Nanobody design against a cupin domain-containing protein

The binder covers a patch of strands and neighbouring loops on the target, a cupin domain-containing protein from Oscillospiraceae. This surface mixes hydrophobic side chains, glycines and charged residues.

Target sequence: MTLMCIPVGGDIGVEIHPDTDQCIRVEAGRAIVRMGACKDKLEHCHQLAAGDTVFVPCGTWHNICNVGSSPLKLSSIYVPPHHPRGTIHRTKAEAERAEH

Starting nanobody (VHH): QVQLVESGGGLVQPGGSLRLSCAASGSNYIAFYSGWYRQAPGKQRELVAHITFLGETAYADSVKGRFTISRDNAKNTVYLQMNSLKPEDTAVYYCNERGLPPPRSSGSSGGVRDSWGQGTQVTVSS

All structures and binding changes here are computed predictions, not observations. Numbering runs sequentially along each chain, not by an antibody scheme. Each round modifies the parent, the best design so far.

Round 1. Replacing S with V at position 109 and G with H at position 110, both in CDR3, ranks worse. Neither the starting design nor the variant has a reliable placement on the target, so contacts cannot explain this.

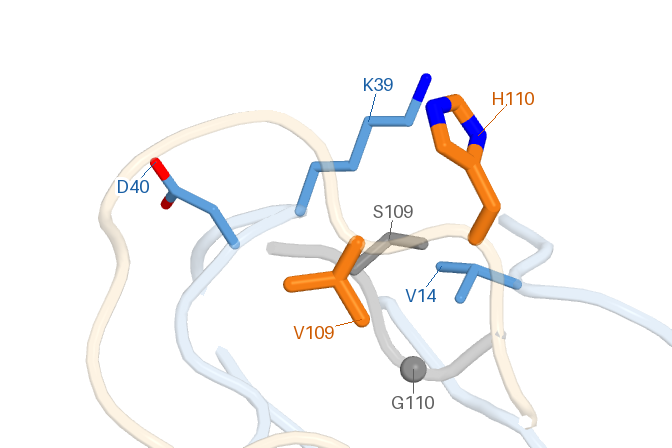
S to V at 109 and G to H at 110 near target V14, K39 and D40, with the old binder laid onto the new pose (old side chains gray, new orange, target blue). Only one of the repeated predictions is pictured each time, with dashes for its possible hydrogen bonds; the text follows the consensus of the predictions, so the two can differ.

Round 2. E to S at position 56 (CDR2) and V to G at position 112 (CDR3) have a negative predicted effect. The pose is again too uncertain to interpret, and the starting design remains the parent.

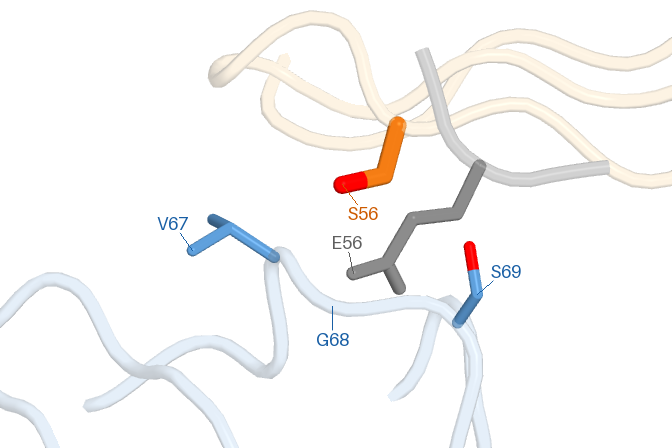
E to S at 56, beside target V67, G68 and S69.

Round 3. With L to F at position 100 and G to S at position 110, both in CDR3, the design ranks better and becomes the parent. A credible pose emerges, with F100 against target I32, R34 and C65. S110 hydrogen-bonds to the target's K39 backbone and, through its own backbone, to R34, while touching D40 and L42. Either the ring or these bonds could anchor the loop.

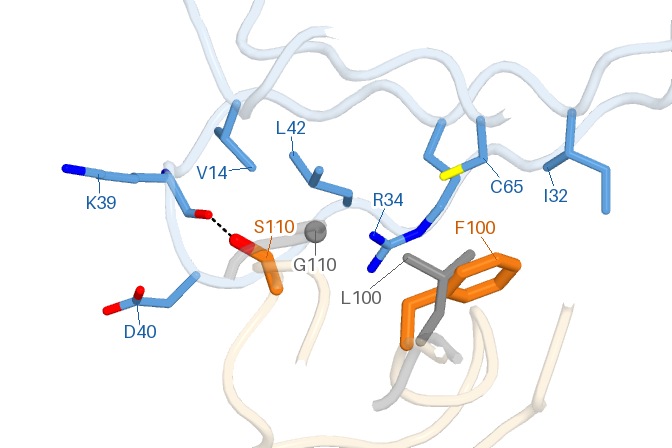
L to F at 100 and G to S at 110, with target I32, R34, K39 and C65.

Round 4. F to I at position 53 (CDR2) and S to R at position 106 (CDR3) rank far better, and both carry forward. I53 keeps target V67 but loses I32, while binder H50 gains target V8. R106 sits near the like-charged target K41, where serine had no stable contact. These changes do not readily explain so large a gain.

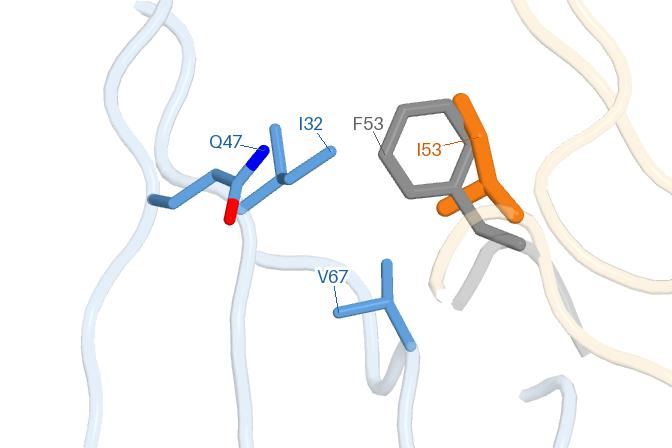
F to I at 53, among target I32, Q47 and V67.

Round 5. The predicted effect of S to V at position 105 and G to V at position 107 is positive, giving a new parent. In CDR3, residue 105 still only grazes target D40 and K41. V107 turns a glancing contact with target D40 into a backbone-to-backbone hydrogen bond, and binder R106 takes over from S110 in packing against D40. Valine, less flexible than glycine, may steady the loop.

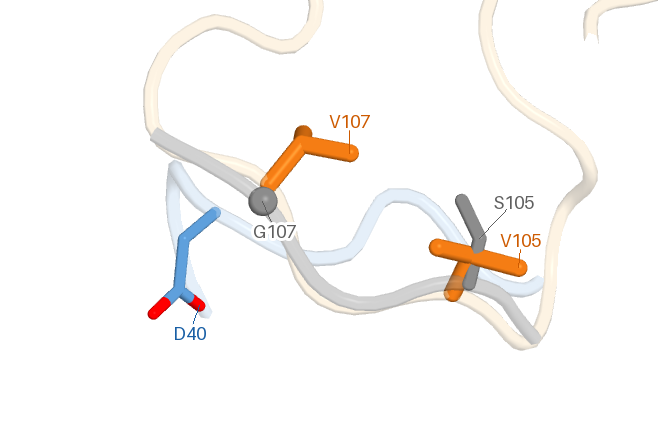
S to V at 105 and G to V at 107, near target D40.

Round 6. R to S at position 98 and S to H at position 110, both in CDR3, rank far worse. The parent's R98 hydrogen-bonds to the backbone of target V8 and G9, and its S110 to target R34 and K39. The variant cannot be placed reliably, perhaps because these polar anchors are disrupted.

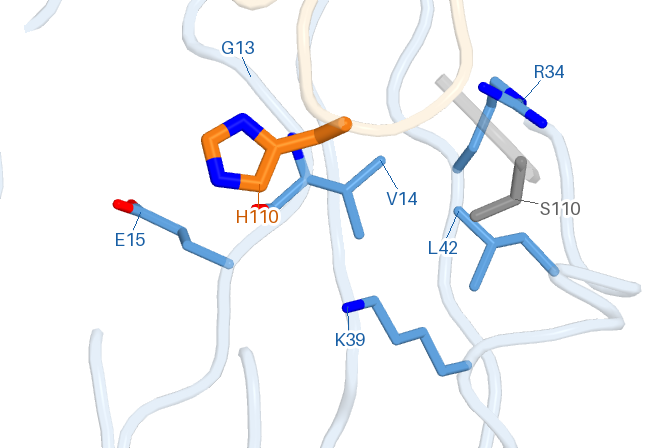
S to H at 110, laid onto the parent's pose near target R34, K39 and L42.

Round 7. The design with Y to S at position 33 (CDR1) and T to N at position 52 (CDR2) ranks far lower. Y33 had covered target V8 and G9, while T52 lay against target V67 and G68, bonding to the V67 backbone. No dependable pose remains, suggesting that at least one of these close fits matters.

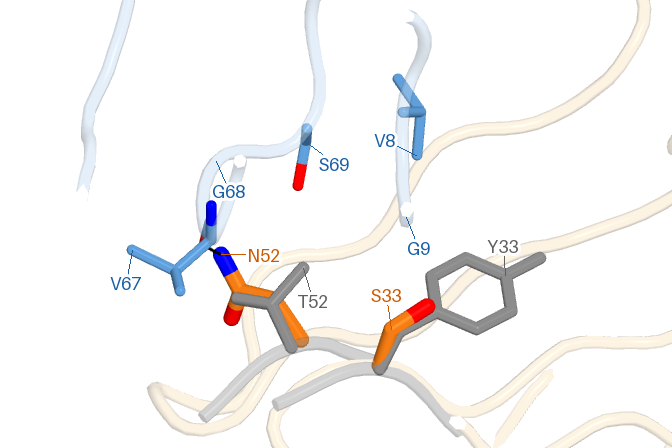
Y to S at 33 and T to N at 52, with target V8, G9 and V67.

Round 8. L to Y at position 54 (CDR2) and F to V at position 100 have a strongly negative predicted effect. Y54 retains target R30 and V67 and adds a hydrogen bond to Q47. V100 keeps target R34 but no longer reaches I32 or C65. Lost hydrophobic cover is a plausible cause, though the replacements are not separated.

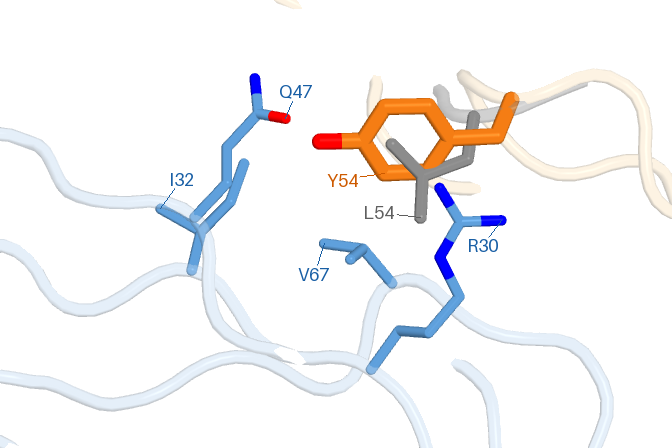
L to Y at 54, among target R30, Q47 and V67.

Round 9. L to I at position 54 and V to I at position 112 leave the ranking about level, and the parent stays. I54 still meets target R30 and V67, and I112 touches target C65 as well as D11. Binder E56 loses its salt bridge to target R30. These changes may be minor or may cancel.

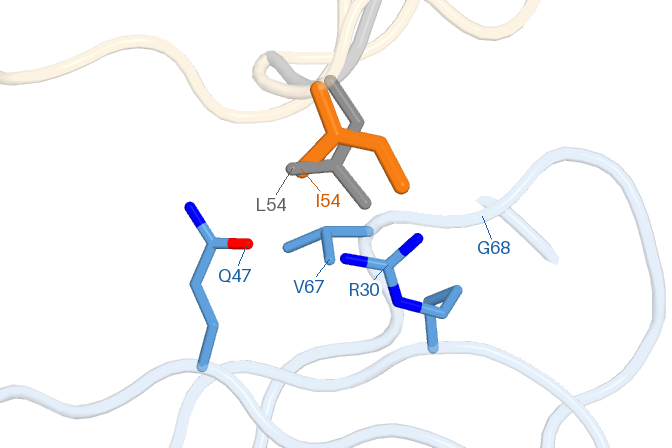
L to I at 54, beside target R30 and V67.

Round 10. Combining E to S at position 56 with R to D at position 106 ranks far worse. The short serine gives up the salt bridge to target R30 and a hydrogen bond to the target's S69 backbone. Residue 106 switches its salt bridge from target D40 to K41, and binder V107 loses its backbone bond to D40. The new charge pair apparently cannot offset these losses.

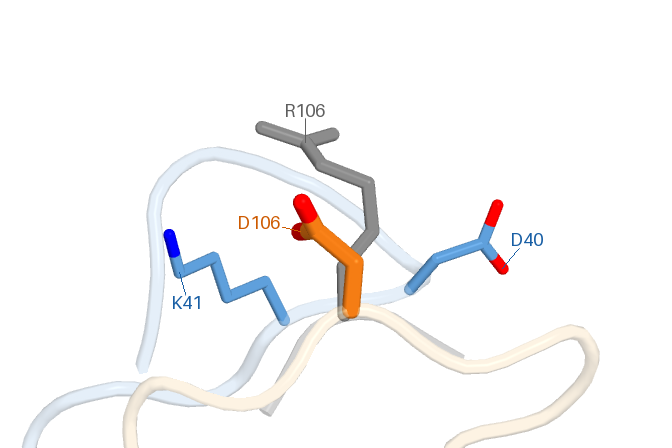
R to D at 106, with target D40 and K41.

Round 11. F to I at both position 32 (CDR1) and position 100 ranks far lower. F32 had spanned target G9, C65, N66 and V67, but isoleucine reaches only V67. Residue 100 again loses target I32 and C65. Binder P101 and V112 gain backbone hydrogen bonds, which seem a poor substitute for the broad rings.

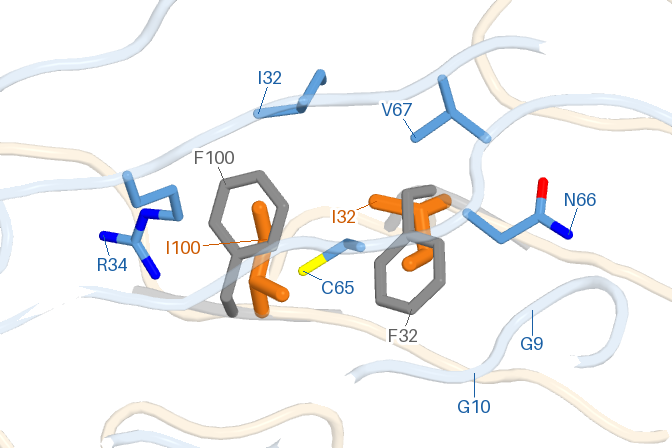
F to I at 32 and 100, with target G9, I32, R34, C65 and V67.

Round 12. For P to H at position 103 and V to Y at position 105, both in CDR3, the predicted effect is negative. Residue 103 still rests on target E43, and 105 stays at the fringe. Binder E56 loses its bridge to target R30, but that also happens without penalty in round 9, so the cause is unclear.

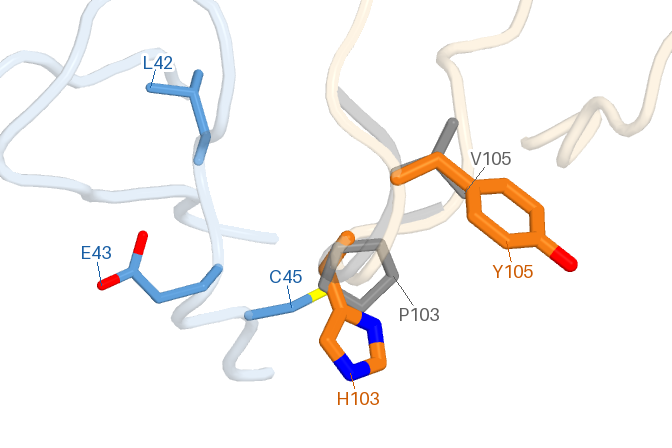
P to H at 103 and V to Y at 105, near target L42, E43 and C45.

Round 13. I to L at position 53 and L to R at position 54 rank far worse. Both parent residues lean on target V67. L53 now only brushes it, R54 brings positive charge close to target R30, and binder T52 loses its bond to the V67 backbone. Looser packing and repulsion may both contribute.

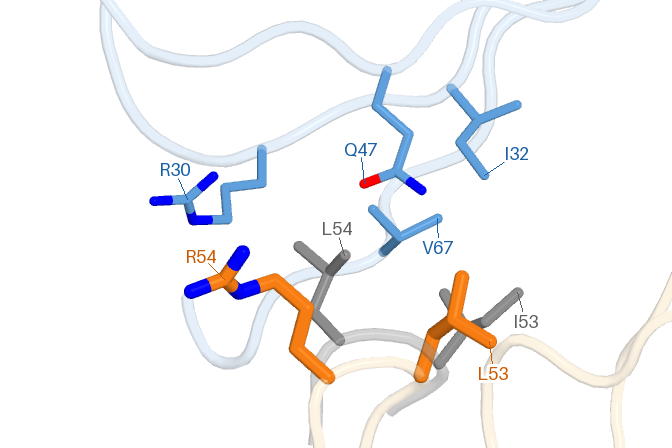
I to L at 53 and L to R at 54, with target R30, I32 and V67.

Round 14. With H to F at position 50 (CDR2) and R to D at position 104 (CDR3), the design ranks higher and becomes the parent. F50 gives up histidine's hydrogen bond to target S69 but contacts both V8 and S69, while binder E56 gains a bond to that serine. Residue 104 stays peripheral, near target K41. Better hydrophobic cover or a more compatible charge could account for the gain.

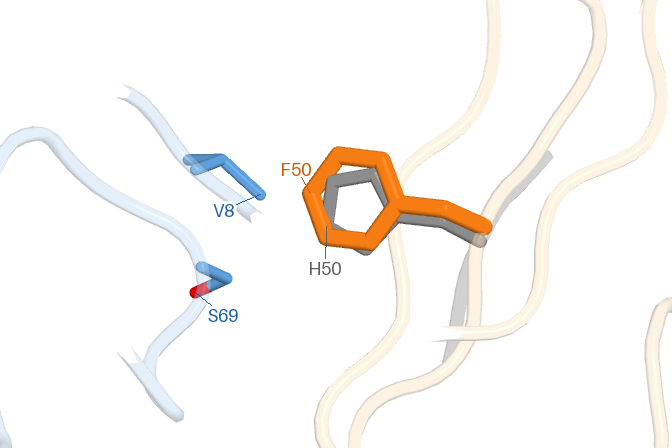
H to F at 50, beside target V8 and S69.

Round 15. F to L at position 32 and Y to T at position 33 have a large negative predicted effect. L32 loses target N66, T33 scarcely reaches target V8 and G9, and binder T52 lets go of target V67. The smaller CDR1 side chains seem to unsettle CDR2 as well.

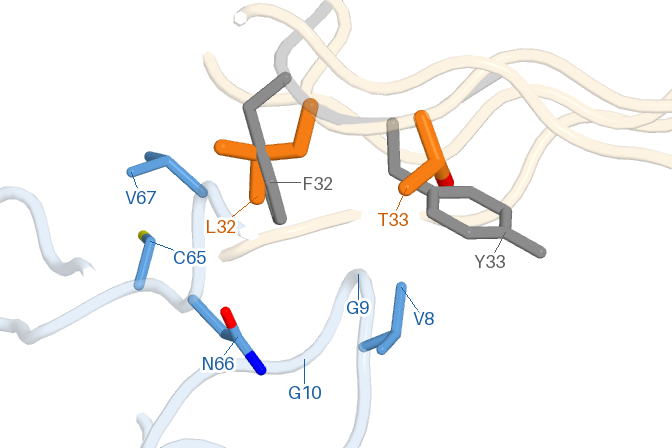
F to L at 32 and Y to T at 33, with target V8, G9, N66 and V67.

Round 16. R to T at position 98 and G to V at position 111, both in CDR3, rank far lower. In the parent, R98 bonds to the backbone of target G9, and G111 skims target V14. The variant's pose is uncertain, possibly because the loop needs arginine's reach or glycine's flexibility.

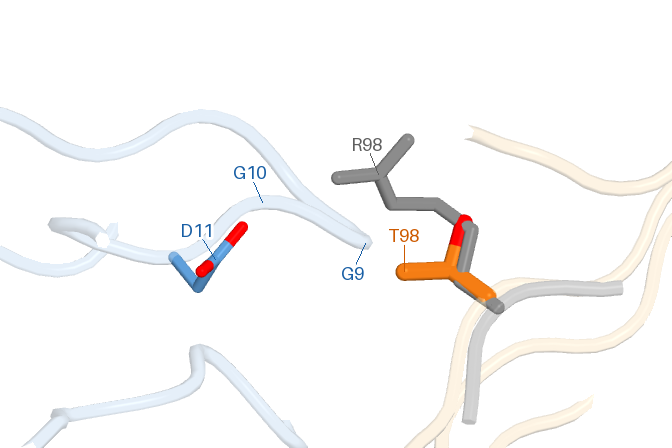
R to T at 98, laid onto the parent's pose near target G9, G10 and D11.

The best design comes from round 14 and carries the replacements of rounds 3, 4, 5 and 14. It ranks far better than the start and has a confidently predicted interface.

Final sequence: QVQLVESGGGLVQPGGSLRLSCAASGSNYIAFYSGWYRQAPGKQRELVAFITILGETAYADSVKGRFTISRDNAKNTVYLQMNSLKPEDTAVYYCNERGFPPPDVRVSSSGVRDSWGQGTQVTVSS

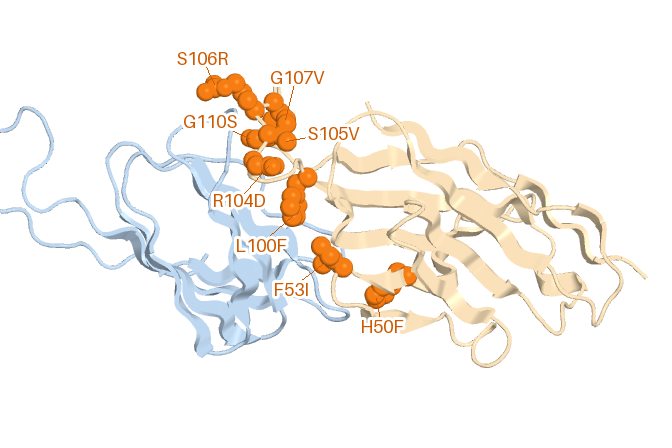
The final complex, with target pale blue, binder pale orange and side chains that differ from the start as orange spheres.

Because every round pairs replacements, preferences at single positions are inferences. The predictions favor aromatic rings over the target's hydrophobic patch: binder F32 across target G9 and C65 to V67, F100 over target I32, R34 and C65, and Y33 and F50 against target V8. Around target V67, they favor threonine at binder position 52 and aliphatic side chains at 53 and 54.

They also favor hydrogen bonds to exposed target backbone, from binder R98 to G9, T52 to V67, E56 to S69, V107 to D40 and S110 to K39, with binder R106 forming a salt bridge to target D40. They argue against shrinking the rings at 32, 33 and 100, shortening 56 or 98, placing histidine at 110, and setting positive charge at 54 beside target R30.